Editing a minibinder against a bacterial ArsR-type helix-turn-helix protein

The binder covered a mostly helical, largely hydrophobic surface of its target, a bacterial HTH arsR-type domain-containing protein. The starting design, an 83-residue minibinder, laid its first helix across this surface, while its second and third helices met the edges.

Target sequence: MIVLSNDCFIKGVATIKNKEMLHDHGQDLSYVLKCMPDVQFFLDGAAVFQQLCDGSRLRILWLLCHCEECGHNISAALGMSPASVSHHLKTLKLHELIKSRRVGKEVYYSLADSEKARLVHQMVDDFFKMSCPLKGL

Starting binder: SVSFAEAFAMTFMVMLLAREPAKRSGVDDPDIIRRLLNDLRRDLRDAFHDALDNGGRFDDDFLRKMADAMRKFMRDLHDRANQ

Here is the predicted structure of the unmutated complex.
């Protein structure tokens, strides 16, 4: 674990050697770096983070954790305009948090089968203090 | 303080990121990995629920509990890798 900021430079090391060494915070930096994901993992995670930092998108995700619905019903159920719902669904689908299927003239949306979508579902179940109403059926 | 959606997103990132150190840890037993990840999830859930019980405020106390949970997870992972 990286613990930032509490440690000070060792004064005897602060001269030329600091330019060539990482700060020593009393941690095993080599182990932390061994465990560190690559850059692309952080960039992909940041993109998903931006999707989750929106209350309207989070409401849509909560609903789709519990059912499959068309955009019209999502709009009606959440009191959101059709244009707003369409925009959010497009973005959520682009980031593989939801998926769609066509049934006749209707398009239905549900949570995607991706690892990140499954984690969203787990967190919805754990962190919104309400049980899924369909879980007991 | 941060919003509910921001707190949810931050917690999501911690859970997502924790999977990579687990994969790279040198700990071979998948049951140990699963237990440590479950412990992290429980600690984060408890921090989230504490904030909800405190008027829904995700303040410095919430952020500290998140950091503590991640530090504990990394320490436990490191300790198991060295056994």
């Amino acid at each position: 674990m990286i613990v930032l900021s509490n440690d000070c430079f060792i004064k005897g090391v602060a001269t030329i050697k600091n330019k060539e060494m990482l700060h020593d915070h009393g941690q095993d930096l080599s182990y932390v770096l061994k465990c560190m994901p690559d850059v692309q993992f952080f960039l992909d995670g940041a993109a998903v983070f931006q999707q989750l930092c929106d209350g309207s998108r989070l409401r849509i995700l909560w609903l789709l954790c519990h059912c499959e619905e068309c955009g019209h019903n999502i709009s009606a159920a959440l009191g959101m305009s059709p244009a707003s719902v369409s925009h959010h669904l497009k973005t959520l689908k682009l980031h593989e948090l939801i998926k769609s299927r066509r049934v006749g003239k209707e398009v239905y949306y549900s949570l995607a089968d991706s690892e990140k979508a499954r984690l969203v579902h787990q967190m919805v179940d754990d962190f919104f203090k309400m049980s899924c109403p369909l879980k007991g059926l | 303080s941060v919003s509910f959606a921001e707190a949810f997103a931050m917690t999501f990132m911690v859970m997502l990121l924790a999977r990579e150190p687990a994969k790279r840890s040198g700990v071979d037993d998948p049951d140990i990995i699963r237990r440590l990840l479950n412990d992290l999830r429980r600690d984060l859930r408890d921090a989230f629920h504490d904030a909800l019980d405190n008027g829904g405020r995700f303040d410095d106390d919430f952020l500290r509990k998140m950091a503590d949970a991640m530090r504990k997870f990394m320490r436990d992972l490191h300790d198991r890798a060295n056994q």

All structures and binding outcomes here were predicted by computer, and none was measured. Each variant was made from the current lead, initially the starting design, and compared with it. Edited positions always belong to the binder.

The first edit was A9→V, at a first-helix alanine lying against the target's F49, L52 and C53. Predicted binding was much weaker. The variant could not be placed reliably on the target, perhaps because this spot had little room for a larger side chain.

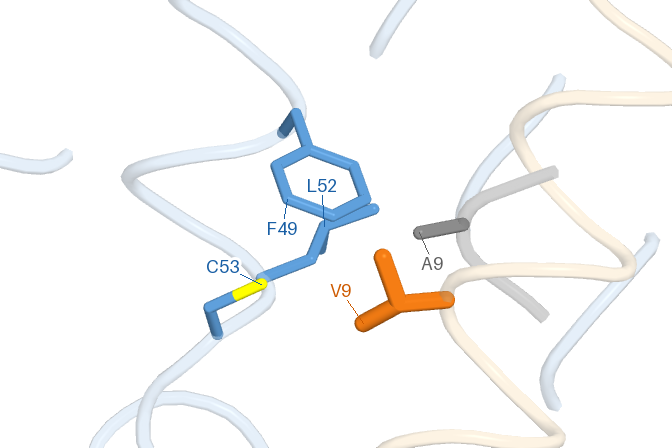
A9→V beside the target's F49, L52 and C53, with the old side chain gray, the new one orange and target residues blue. The close-ups each come from a single predicted structure, whose polar contacts are dashed; the text goes by what most predictions agree on, which may be fewer bonds.

F73→A changed a third-helix residue that had no consistent contact with the target. It ranked worse, and its binding position was uncertain. Interface contacts did not explain this, though the ring may have supported the binder's own fold.

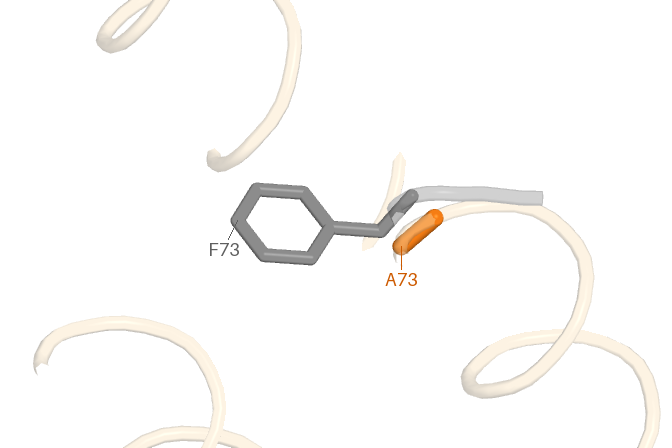
F73→A, with no target residue near enough to draw.

F8→Y added a hydroxyl to a first-helix ring nestled among the target's L58, M123, V124, F127 and F128. The edit was predicted to be strongly deleterious, and no dependable complex emerged. Burying a hydroxyl among nonpolar side chains was probably costly.

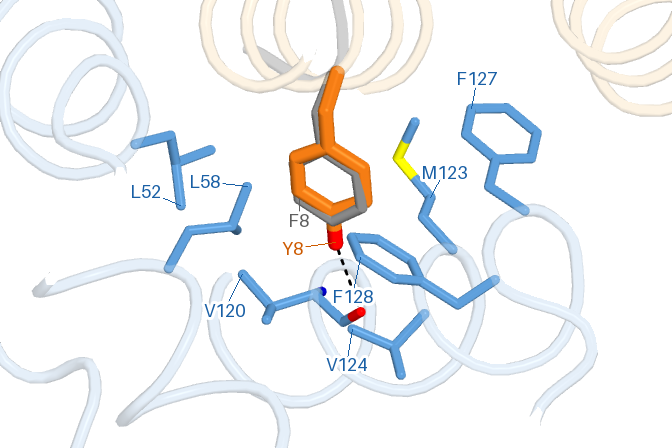
F8→Y among target residues including L58, M123, V124, F127 and F128.

L16→Y, further along that helix, replaced a leucine touching the target's F41 and L119. Predicted binding was stronger, and this variant became the current lead. Tyrosine kept both neighbors and also reached the target's G45 and K116. Glycine leaves a hollow on a helix surface, which a broad ring plausibly filled better than leucine.

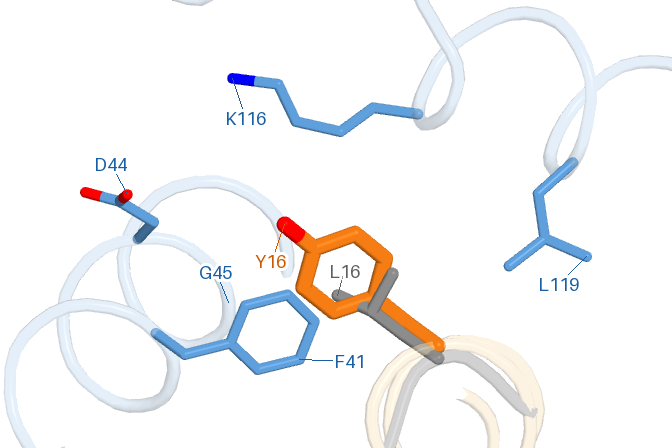
L16→Y with the target's F41, G45, K116 and L119.

In the second helix, R45→N shortened an arginine resting on the target's D126 and F127. This was predicted to weaken binding. Asparagine held on to F127 but lost D126, and a salt bridge from binder D53 to target K129 also disappeared. A long, positive side chain seemed better suited to the acidic D126.

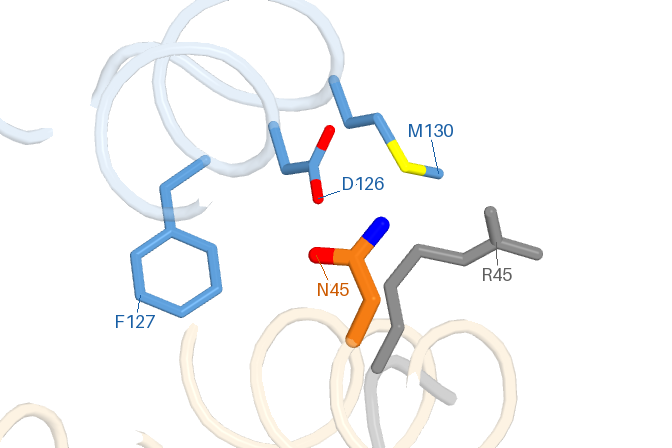
R45→N near the target's D126, F127 and M130.

M13→A/Y16→L trimmed a methionine contacting the target's G45, A46 and F49 and undid the tyrosine edit. The pair ranked far worse. Alanine only grazed F49, and leucine retained just L119. Less coverage around the target's G45 was the likely cause, although the loss could not be divided between the edits.

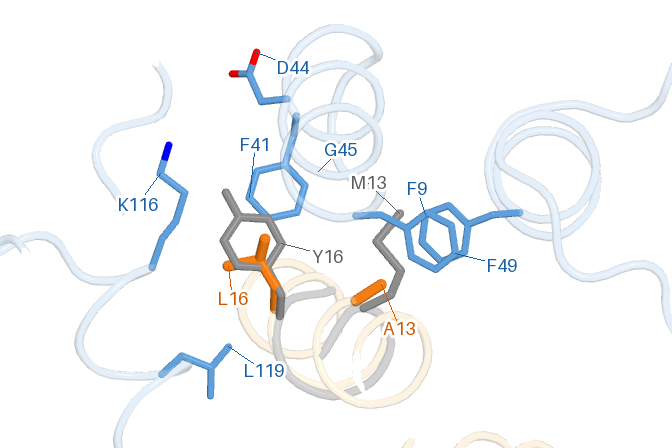
M13→A/Y16→L with target residues including F41, G45, F49 and L119.

P21→I replaced a first-helix proline next to the target's C35 and P37. Predicted binding was much stronger, so the edit joined Y16 in the current lead. Isoleucine touched only C35, while binder L17 shifted from the target's F41 to P37. These contacts hardly explained so large a gain. Proline lacks the backbone NH used in helical hydrogen bonding, so removing it may have steadied the helix.

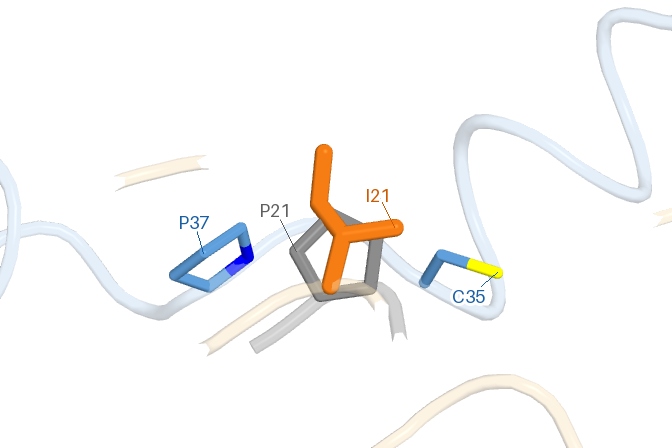
P21→I beside the target's C35 and P37.

R41→L removed a second-helix arginine that hydrogen-bonded to the target's Q122 and formed a salt bridge with D126. The change was predicted to be neutral and was not kept. Leucine lay against Q122, D126 and F127, and binder R45 picked up a salt bridge to D126, which may have compensated.

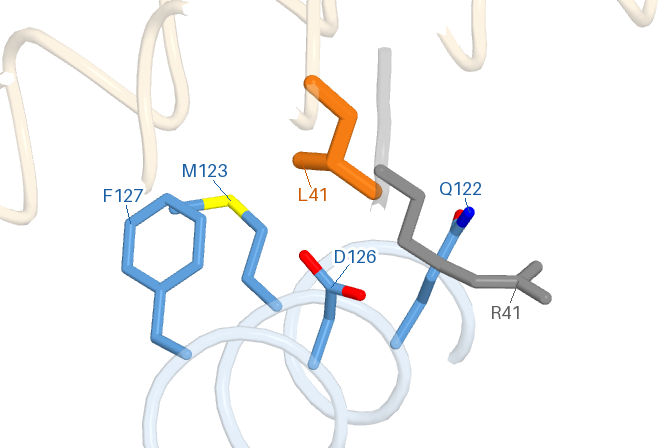
R41→L with the target's Q122, M123, D126 and F127.

H49→Q/A81→F altered two edges at once. The second-helix histidine had hydrogen-bonded to the backbone of the target's D126 and F127, and the third-helix alanine had touched its Y31. Predicted binding was essentially unchanged, and the current lead stayed. Glutamine gave up those bonds and met the target's M130, while phenylalanine added K34. Either both positions were tolerant or the effects cancelled.

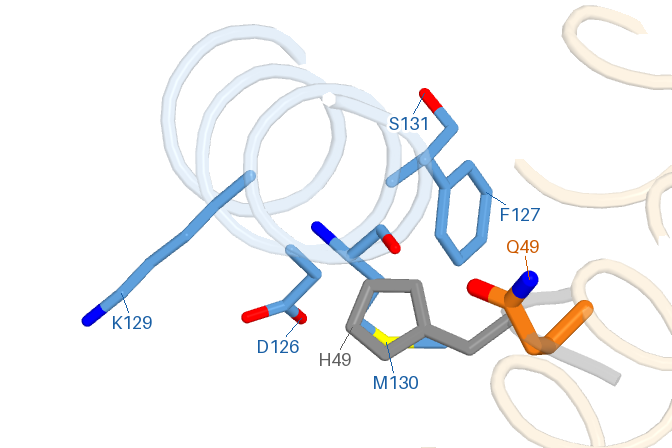
H49→Q near target residues including D126, F127, K129 and M130.

I21→Y put a ring where isoleucine touched the target's C35. It ranked about the same and was set aside. Tyrosine spread over the target's V32, C35, M36 and P37, but binder L17 lost P37. The wider reach brought no evident gain, consistent with the earlier benefit coming from removing proline.

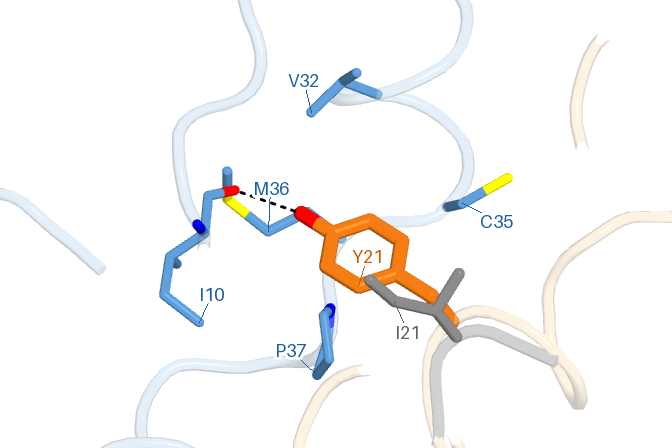
I21→Y with the target's V32, C35, M36 and P37.

T11→R lengthened and charged a first-helix residue sitting on the target's M123 and F127. It was predicted to weaken binding greatly. Arginine kept only M123, and binder F4 and F8 both lost the target's F128. A bulky, charged group probably disturbed the close nonpolar fit at this end of the helix.

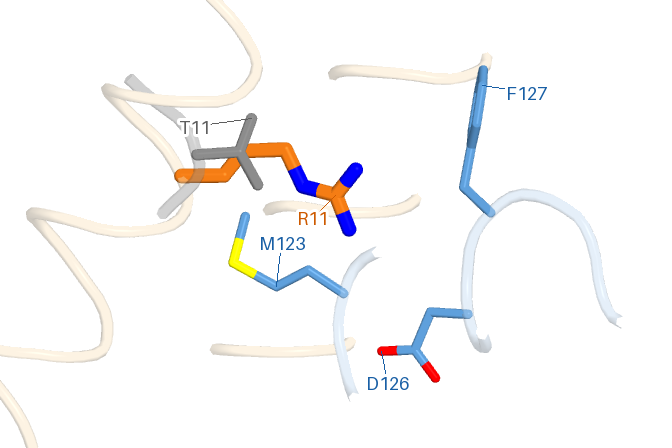
T11→R beside the target's M123, D126 and F127.

Y16→Q exchanged the ring covering the target's F41, G45 and K116 for a flexible amide. Predicted binding was far weaker. Glutamine lost these neighbors and touched the target's L119 instead. Together with the leucine results, this suggested that the site favored a large aromatic side chain.

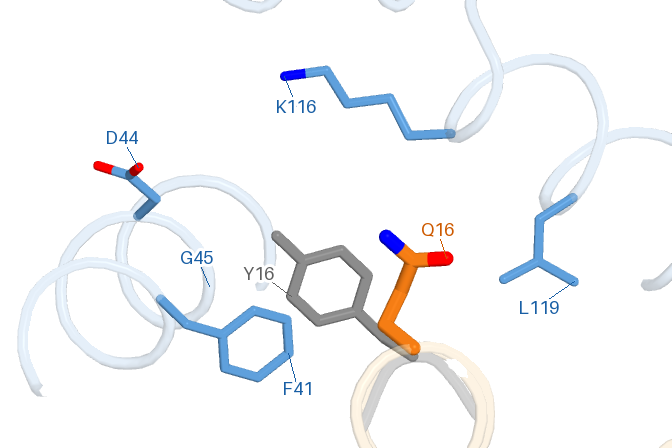
Y16→Q with the target's F41, G45, K116 and L119.

A9→M/H49→Y enlarged both the alanine against the target's F49, L52 and C53 and the histidine bonded to the backbone of its D126 and F127. The combination was predicted to be strongly deleterious. Methionine kept the same neighbors, but binder M10, T11 and M13 lost contacts, and tyrosine retained the D126 bond without the F127 one. Crowding at position 9 would fit the valine result, though neither edit was tested alone.

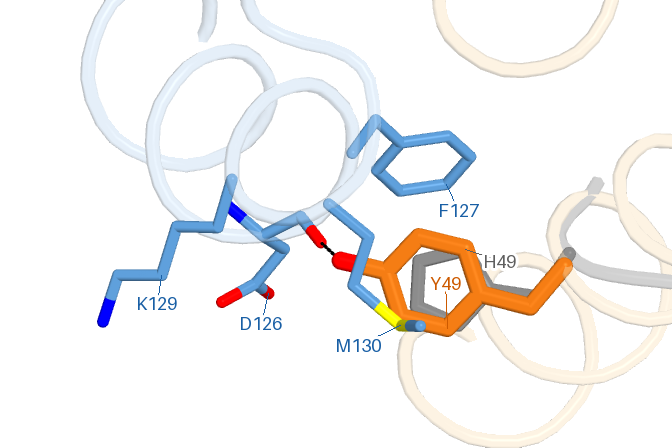
H49→Y near the target's D126, F127, K129 and M130.

F12→R/E20→D changed two first-helix residues. The phenylalanine had sat among the target's V48, L52, K116, L119, V120 and M123, and the glutamate against its P37 and F41. This variant ranked much worse, with no trustworthy bound arrangement. A charge in the hydrophobic pocket was a plausible cause, but the shorter acid may also have contributed.

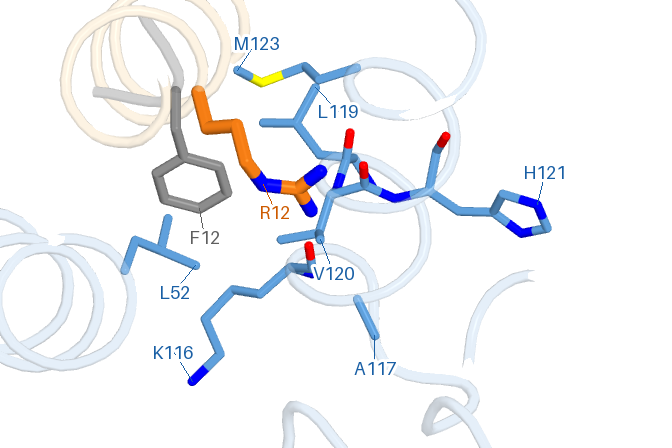
F12→R, overlaid on the earlier design's pose, among target residues including L52, L119, V120 and M123.

F12→V put a smaller, nonpolar side chain in that same pocket. The edit was predicted to be beneficial and was carried into the current lead. Valine contacted the target's F49, L52, L119 and M123, and binder Y16 gained a hydrogen bond to the backbone of target F41. Less bulk may have let the helix settle differently while keeping the pocket hydrophobic.

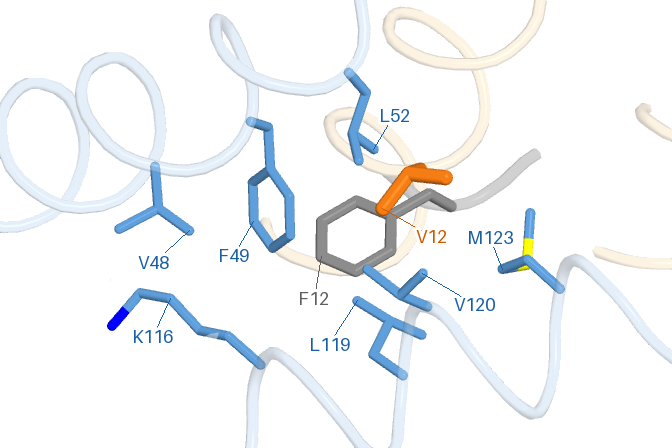
F12→V with target residues including F49, L52, L119 and M123.

L44→T changed a second-helix leucine that only brushed the target's F127. Predicted binding was much weaker. Threonine made only marginal contact with the target's M123 and F127, while binder V12 and Y16 lost the target's F49, and Y16 lost its bond to F41. The leucine may have braced the first helix from within the binder, a job less suited to a small polar residue.

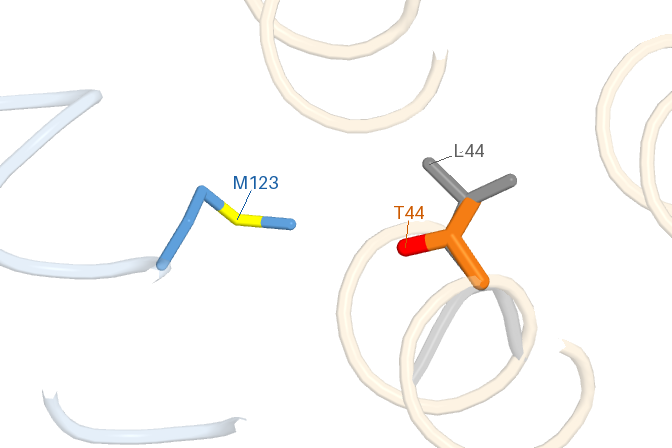
L44→T near the target's M123, with the old binder overlaid on the new pose.

I21→Y/L77→I revisited the isoleucine on the target's C35 and changed a third-helix leucine that scarcely reached its Y31. Together they were predicted to strengthen binding, and both entered the current lead. Tyrosine covered the target's V32 and C35, I77 settled against Y31, and binder R24 gained a hydrogen bond to the backbone of target M36. A snugger fit along this edge was a plausible reason. I21→Y alone had been neutral, but that was before F12→V, so the gain could not be assigned to L77→I.

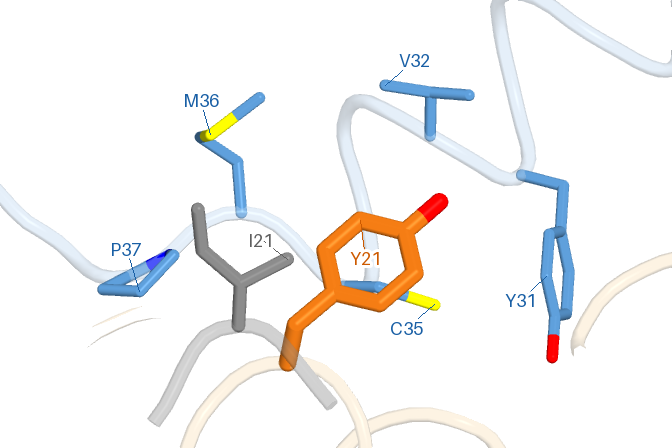
I21→Y with the target's Y31, V32, C35, M36 and P37.

E20→Q removed the charge from the glutamate lying against the target's P37 and F41. It ranked far worse. Glutamine kept F41, lost P37 and hydrogen-bonded to the target's E115, and the binder shifted on the surface. The negative charge may have helped hold the original placement, though no salt bridge to the target accounted for this.

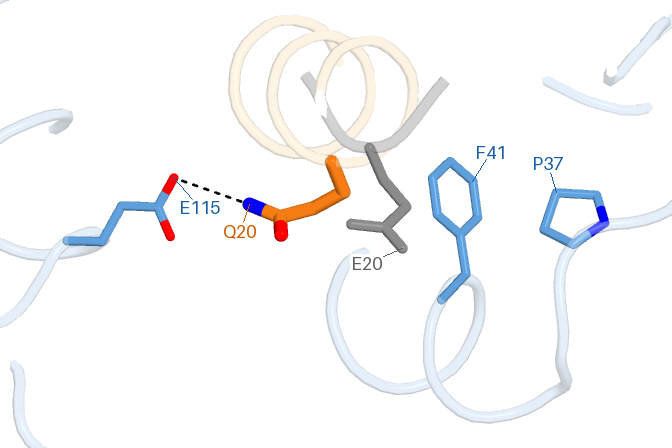
E20→Q with the target's P37, F41 and E115.

The best design overall was therefore the I21→Y/L77→I variant, which differed from the start by F12→V/L16→Y/P21→Y/L77→I. Its predicted binding was much stronger than the starting design's, and its interface was modelled with confidence.

Final binder: SVSFAEAFAMTVMVMYLAREYAKRSGVDDPDIIRRLLNDLRRDLRDAFHDALDNGGRFDDDFLRKMADAMRKFMRDIHDRANQ

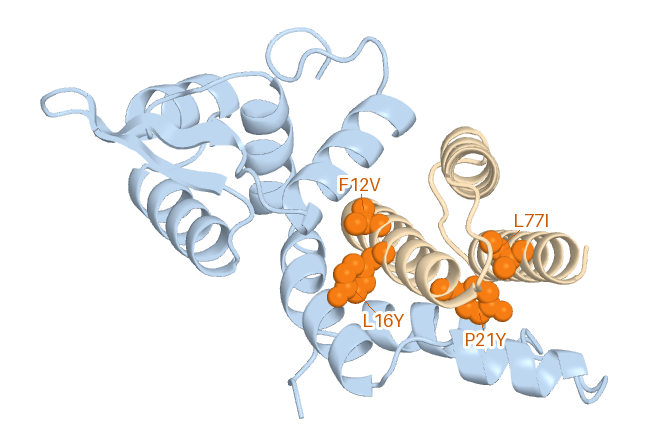
The final complex, with the target pale blue, the binder pale orange and side chains that differ from the start as orange spheres.

For this target, the predictions favored a closely fitted, mostly nonpolar first helix. On the binder, that meant phenylalanine at 8, a small alanine at 9, threonine rather than arginine at 11, and a compact hydrophobic residue at 12. They favored tyrosine at 16, covering the target's G45 and bonding to nearby backbone, along with glutamate at 20 and isoleucine or tyrosine in place of proline at 21.

At the edges, they favored arginine at 45 near the target's D126, and I77 paired with Y21 along the target's Y31 to C35. Binder positions 41, 49 and 81 appeared more tolerant, though the latter two were changed only in combinations. The changes to avoid were polar or charged groups in the hydrophobic patch, extra bulk at 9, loss of the ring at 16, and trimming of L44 or F73, which mattered to predicted binding despite having little or no contact with the target.